Fitting an antibody to a bacterial carrier domain

The surface this antibody covers is a largely helical patch on a bacterial carrier domain-containing protein, where exposed hydrophobic side chains lie among charged ones. All structures and binding effects described here are computed estimates, and none has been tested at the bench.

The target: MLDNHPQILSVVQEVIHQSSGVSLDRITPESTLFDDLAIDSIDMVDILFNLERKYAIELKIGEIEQYSKAEMGNEPFEIDQVITEKGLEVLRRIIPEIDATKLVQGITIHDIIRLITVRSLANMVAVQIDKKNS

The starting antibody Fv: VH: QVQLQESGPGLVKPSETLSLTCAVSGYSISSLYYLGWIRQPPGKGLEWIGSINKRGNTYYNPSLKSRVTISVDTSKNQFSLKLSSVTAADTAVYYCAGEEGPAPVPGNWGQGTLVTVSS VL: QSVLTQPPSVSAAPGQKVTISCSGSSSKIERRLVSWYQQLPGTAPKLLIYDLFGRVSGIPDRFSGSKSGTSATLGITGLQTGDEADYYCGTVDSSRVLVFGGGTKLEIK

The two are predicted to dock like this:
Amino acid sequence: MLDNHPQILSVVQEVIHQSSGVSLDRITPESTLFDDLAIDSIDMVDILFNLERKYAIELKIGEIEQYSKAEMGNEPFEIDQVITEKGLEVLRRIIPEIDATKLVQGITIHDIIRLITVRSLANMVAVQIDKKNS
Amino acid sequence: QVQLQESGPGLVKPSETLSLTCAVSGYSISSLYYLGWIRQPPGKGLEWIGSINKRGNTYYNPSLKSRVTISVDTSKNQFSLKLSSVTAADTAVYYCAGEEGPAPVPGNWGQGTLVTVSS
Amino acid sequence: QSVLTQPPSVSAAPGQKVTISCSGSSSKIERRLVSWYQQLPGTAPKLLIYDLFGRVSGIPDRFSGSKSGTSATLGITGLQTGDEADYYCGTVDSSRVLVFGGGTKLEIK
């Protein structure tokens, strides 16, 4: 959990700054990466790579669908890319780092990644460090 | 549904400029993150030509960069490719493409148009 | 000229599974945005899967992608005769230059 890793938030902010060139003053914990900070997917790939290397972890953000489907049994996670209500329930449990109030009916898988904030990325890093060390 | 359609001359003489237009429908062109051009010589693989993002920044294949211009006409919901000083090596099917998300990839493709460079 | 290496062809029977590889020579593909395209005979390519966003709308979950180190892999399970096509990988680097692999012909026998 992020509370057990007080350095992670500042490390994530620094990696975002280095990869994207966005000033540290604009990189707040509540900032969304794609929309608020206006980074693109190329910057995002670099950010994830550097965090994974630094902590020797995997941040399988691009595999959210795969992880969510493992919890679905035979129920569909999405229909024509729109996440089902059961899919939203699974997402709230699997990725509590994303603001659950943003997981509303009608969102797509592509919308999920656009909801990632600096804080939620830091929490994801912390969770993966804890899983690696357990 | 983003739909894209290429148009332009199918035959271009060597040393002249190849000029193509892509008409975008079903979506405002100004809302697309990336607009791009790709070509495929007959029987061969894909070659990326270049792209332009919604802020007007252009990115070109280094092997073509001196000969390529991509531009956007938002009032016509169209974007274009100009490739100067063509040779027979520029004979290919030309595709336009657009991407709705913040990724510089050809997400939606036109059907393609064959351009032959020949005397 | 940056090179992405794909096998020229792969074959499998209907119902089976196949993987198609895409390898960079000297640069880590993990630092690039990877995308996969299908080109059915006589048609334009279409995007199947790309990094961070997954499968494009309408692409069945039999298609999956992964990357590690210097390579990326497209996986296709439950093969159908309609999957017979050319498959291309593409990578985008920090300069926003897109490079395609040479393509892999999938034959369903």

H: and L: mark the antibody's heavy and light chains, each numbered sequentially, and target residues carry no prefix. Each design is compared with the template, the best design so far.

1. Which is predicted to bind more tightly, the H:Y34→W design or the starting template? Neither; they look about equivalent, so the template stays. This CDR-H1 tyrosine only grazes D40, and tryptophan finds no lasting partner. New packing elsewhere, against A38 and D40, brings no evident benefit.

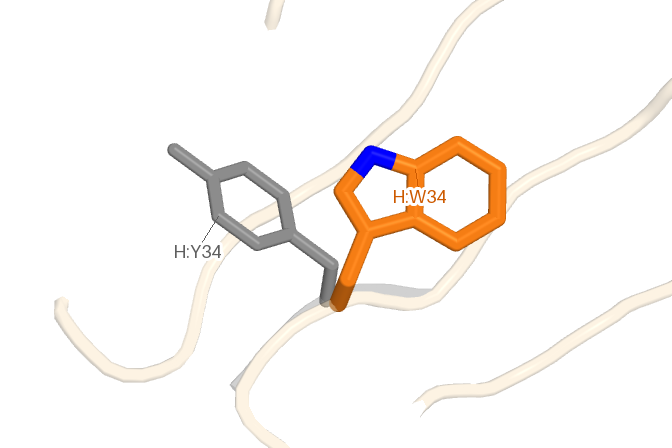
H:Y34→W, with the old binder overlaid on the new pose; close-ups show old side chains in gray, new ones in orange and any nearby target residues in blue. Throughout, dashed lines are the polar contacts of just the one model drawn; a bond that most other predictions lack is treated as absent in the text.

2. Are H:A103→D and L:R32→D expected to reinforce the interaction? Yes, and this becomes the template. In CDR-H3, aspartate turns alanine's faint touch on S41 into a hydrogen bond. In CDR-L1, arginine only brushes V45, and its replacement holds no stable contact. Either mutation could be responsible.

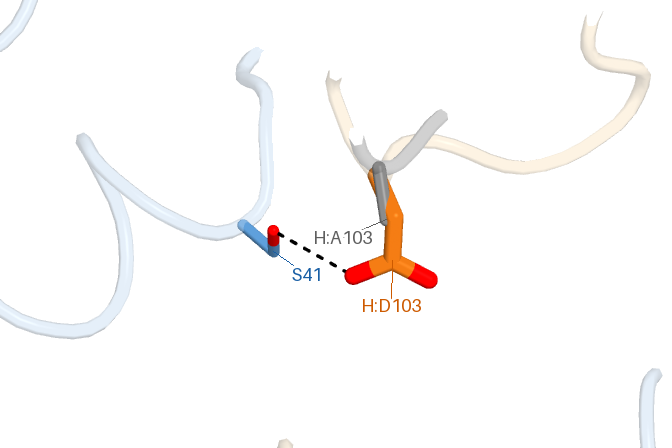
H:A103→D beside target S41.

3. Judge H:R55→S with H:D103→T: does predicted binding drop? No, it holds steady, and the template is kept. Serine in CDR-H2 gives up arginine's hydrogen bonds to the S20 and A38 backbone, while threonine rests against S41 instead of bonding to it. The antibody shifts, and gains such as a salt bridge from L:R31 to D46 may compensate.

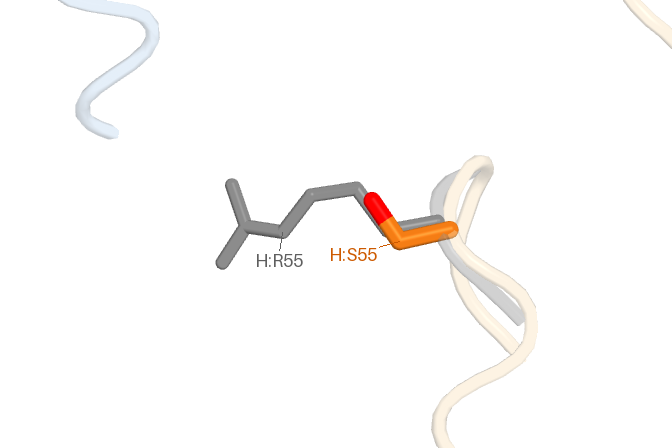
H:R55→S, with the old binder overlaid on the new pose.

4. Compare H:D103→P plus L:D32→R with the template: which binds more tightly in the model? The template does. Proline has no side-chain group to hydrogen-bond with S41, and the restored arginine merely skims V45. Heavy-chain contacts with D40 also disappear, but this pair cannot tell us which mutation costs more.

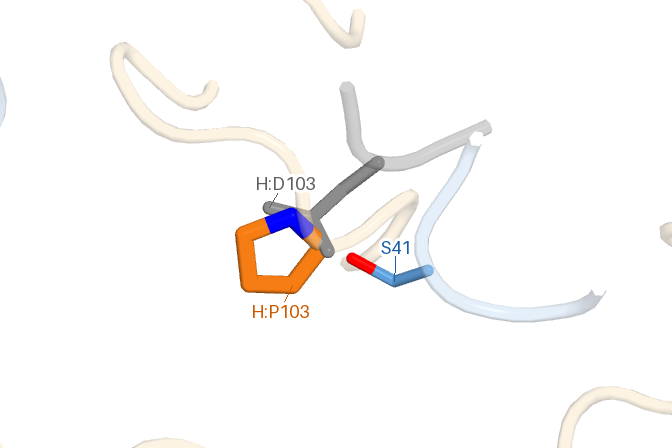
H:D103→P beside target S41.

5. Is H:Y34→N predicted to strengthen the interaction? Yes, and it is carried forward. Tyrosine's hydrogen bond to D40 in the template is lost, and asparagine makes no lasting contact, so the local picture does not explain the gain. The benefit may come from the antibody resettling, which brings L:E30 against F49, L:L33 against S41 and L:Y50 against H110.

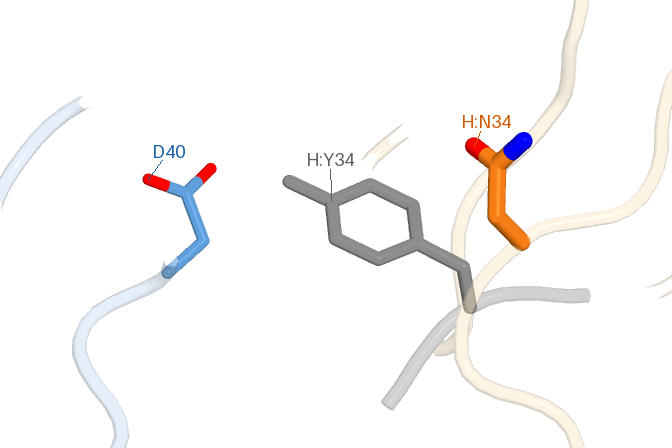
H:Y34→N beside target D40.

6. Take L:D32→R alone: does modelled binding fall? Yes, it falls, so aspartate stays. Both residues barely reach I42, but with arginine, nearby L:E30 leaves F49. Aspartate may therefore help indirectly, by positioning CDR-L1, and may account for some of the gain in design 2.

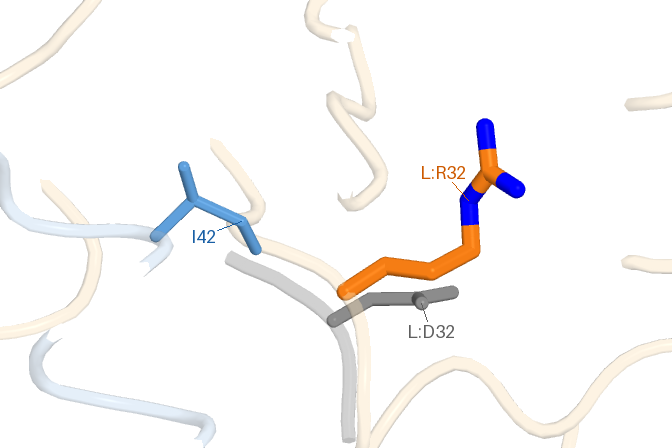
L:D32→R beside target I42.

7. Set L:E30→Y against the template: which is the tighter predicted binder? The template. Glutamate lies against F49, whereas tyrosine, though aromatic, finds no stable partner. The antibody moves and L:R31 also loses F49, suggesting that a rigid ring fits this part of CDR-L1 less well than a flexible chain.

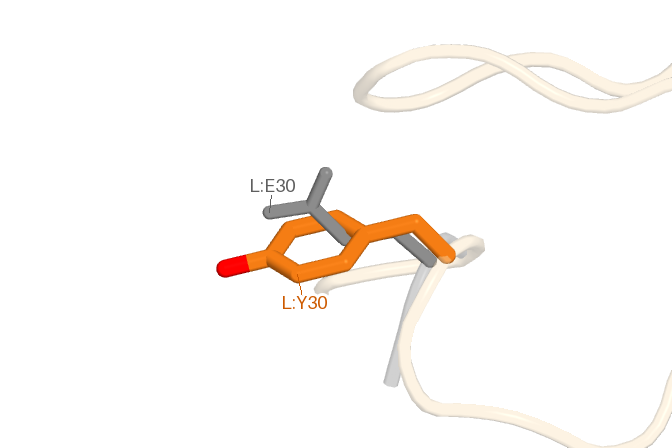
L:E30→Y, with the old binder overlaid on the new pose.

8. Should we expect L:E30→R with L:V92→A to reinforce binding? Yes, and both enter the template. Arginine keeps the packing on F49 and adds a salt bridge to E52, which glutamate cannot offer. In CDR-L3, alanine settles against I42 where valine only grazes it, and H:P104 and L:L33 close in on I42 too. Charge matching and a closer fit may both contribute.

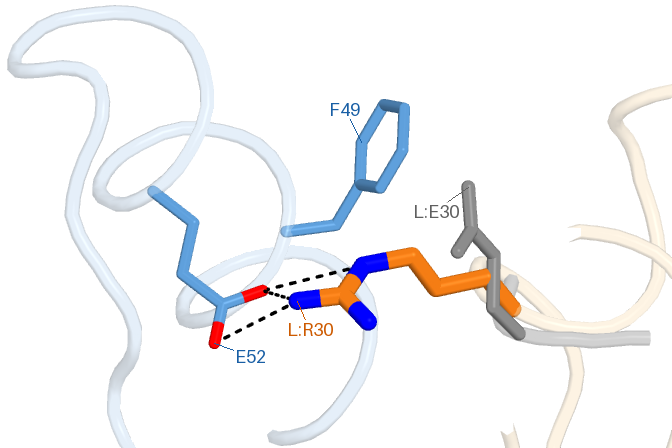
L:E30→R with target F49 and E52.

9. Consider L:L52→A: does predicted binding drop? Yes, sharply. This CDR-L2 leucine lies against hydrophobic M44 and V45, which alanine seems too short to reach. The antibody shifts, and L:R30 loses both F49 and E52, so leucine probably anchors more than its own surroundings.

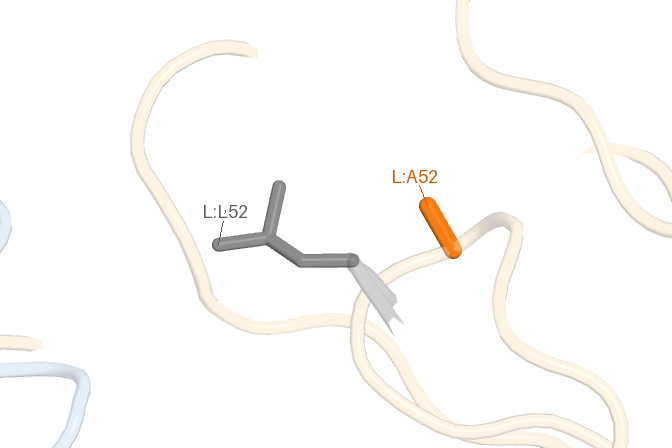
L:L52→A, with the old binder overlaid on the new pose.

10. Which holds the target more tightly in the model, L:F53→S or the template? The template, by a wide margin. This CDR-L2 phenylalanine nestles among F34, H110, I113 and R114, with a backbone hydrogen bond to H110. Small, polar serine keeps none of this and the pose changes, suggesting that the ring is another anchor.

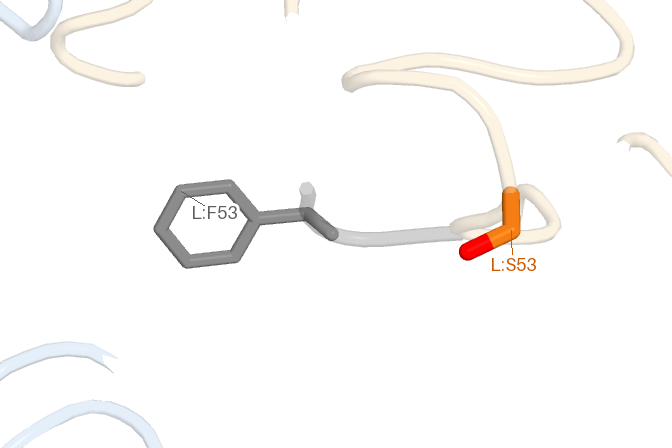
L:F53→S, with the old binder overlaid on the new pose.

11. Are L:L52→I and L:A92→V predicted to reinforce the interaction? No, to undermine it severely. Isoleucine, branching nearer the backbone, keeps V45 but loses M44, while valine still meets I42. The bridge from L:R30 to E52 also breaks. Shape appears to matter beyond hydrophobicity, although neither mutation can be blamed alone.

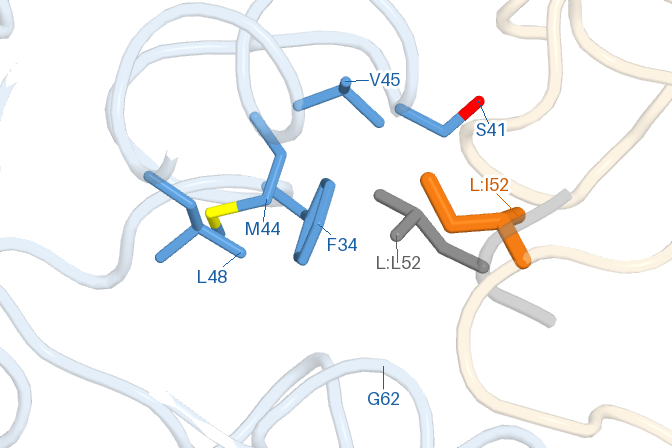
L:L52→I among target residues including M44, V45 and L48.

12. Judge L:R96→F: does computed binding decline? Yes, steeply. This CDR-L3 arginine forms salt bridges with D40 and D43 while leaning on I42. Phenylalanine cannot pair with the acids and does not even retain I42, so positive charge looks important here.

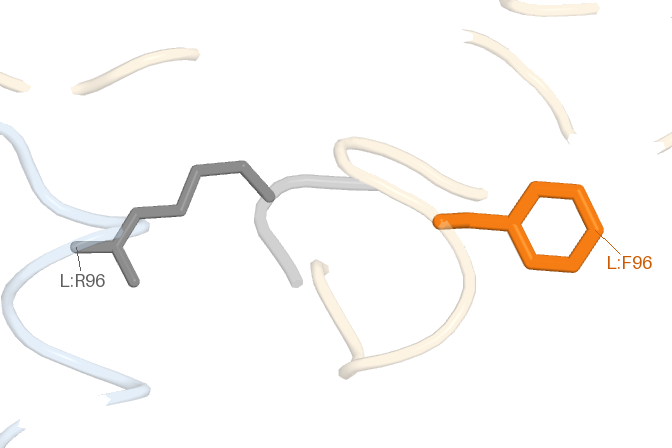
L:R96→F, with the old binder overlaid on the new pose.

13. Compare H:P102→T plus L:S94→D with the template: which is expected to bind more tightly? The template, by far. The CDR-H3 proline rests on F34 and shares a backbone-to-backbone hydrogen bond with S41; threonine meets R114 instead as the antibody moves. In CDR-L3, aspartate loses serine's slight touch on I42. Lost loop rigidity, added negative charge near an acidic patch, or both could be responsible.

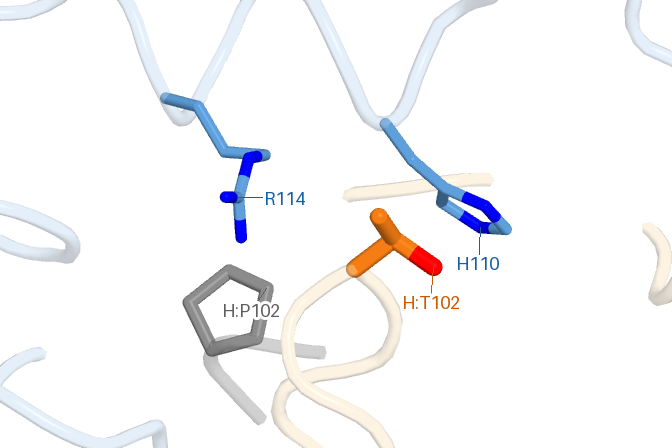
H:P102→T with target H110 and R114, the old binder overlaid on the new pose.

14. Is L:L52→F expected to strengthen binding? No, to weaken it greatly. Phenylalanine keeps M44 and V45 and adds S41, L48 and G62. Yet L:R30 comes off F49, and L:R55 loses its salt bridge to E65. The larger ring seems to gain local contact at the expense of the wider fit.

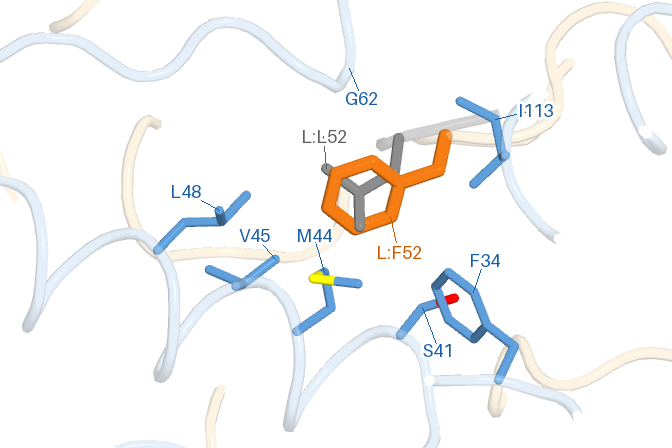
L:L52→F among target residues including S41, M44, V45, L48 and G62.

15. Now take L:R30→L with L:L52→S: does predicted binding drop? Yes, heavily. The new leucine holds neither F49 nor E52, serine lets go of M44 and V45, and the antibody shifts. Removing a charge pair and offering a polar group to a hydrophobic patch are both plausible costs, though inseparable here.

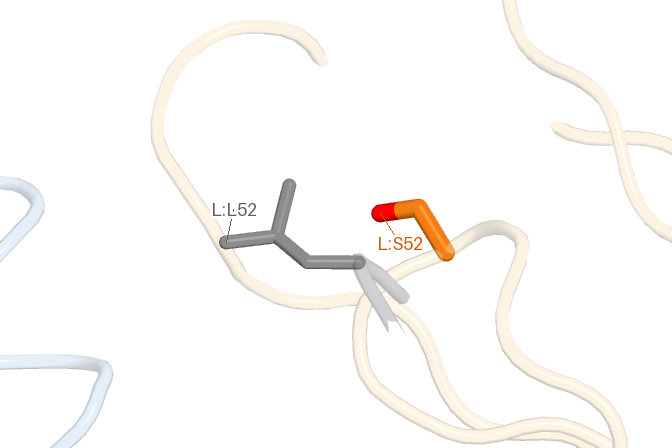
L:L52→S, with the old binder overlaid on the new pose.

16. Between L:F53→R and the template, which has the stronger predicted binding? The template, though the gap is smaller than with serine. Arginine packs against H110 and I113 and hydrogen-bonds to H110, but misses F34 and R114, and L:R30 loses its bridge to E52. Its long chain seems only a partial substitute for the ring.

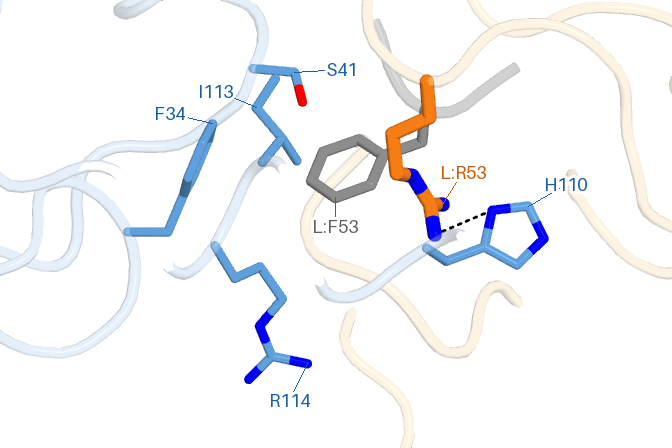
L:F53→R with target F34, S41, H110, I113 and R114.

The best overall is design 8, which carries H:Y34→N, H:A103→D, L:E30→R, L:R32→D and L:V92→A and is predicted to bind far better than the starting antibody.

Its sequence: VH: QVQLQESGPGLVKPSETLSLTCAVSGYSISSLYNLGWIRQPPGKGLEWIGSINKRGNTYYNPSLKSRVTISVDTSKNQFSLKLSSVTAADTAVYYCAGEEGPDPVPGNWGQGTLVTVSS VL: QSVLTQPPSVSAAPGQKVTISCSGSSSKIRRDLVSWYQQLPGTAPKLLIYDLFGRVSGIPDRFSGSKSGTSATLGITGLQTGDEADYYCGTADSSRVLVFGGGTKLEIK

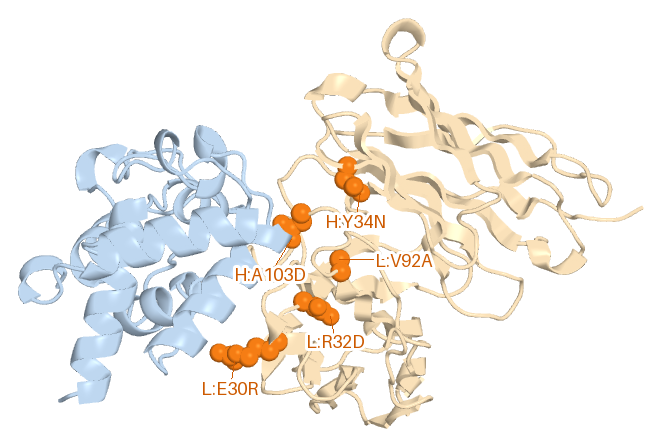
The final complex, with the target pale blue, the binder pale orange and side chains that differ from the start as orange spheres.

So what does this target want? The predictions favor a closely fitted hydrophobic core, with leucine at L:52 against M44 and V45 and phenylalanine at L:53 among F34, H110, I113 and R114. Around it, they favor arginine at L:96 for D40 and D43, and a long, flexible chain at L:30 along F49, where arginine also reaches E52. Asparagine at H:34 and aspartate at L:32 seem to help indirectly. Proline at H:102, alanine at L:92 and aspartate or threonine at H:103 have support only from paired mutations.

The predictions argue against shrinking or enlarging L:L52, giving up the ring of L:F53, placing aromatics at L:30 or L:96, and restoring arginine at L:32. They favor side chains that fit their own site while preserving the contacts around it.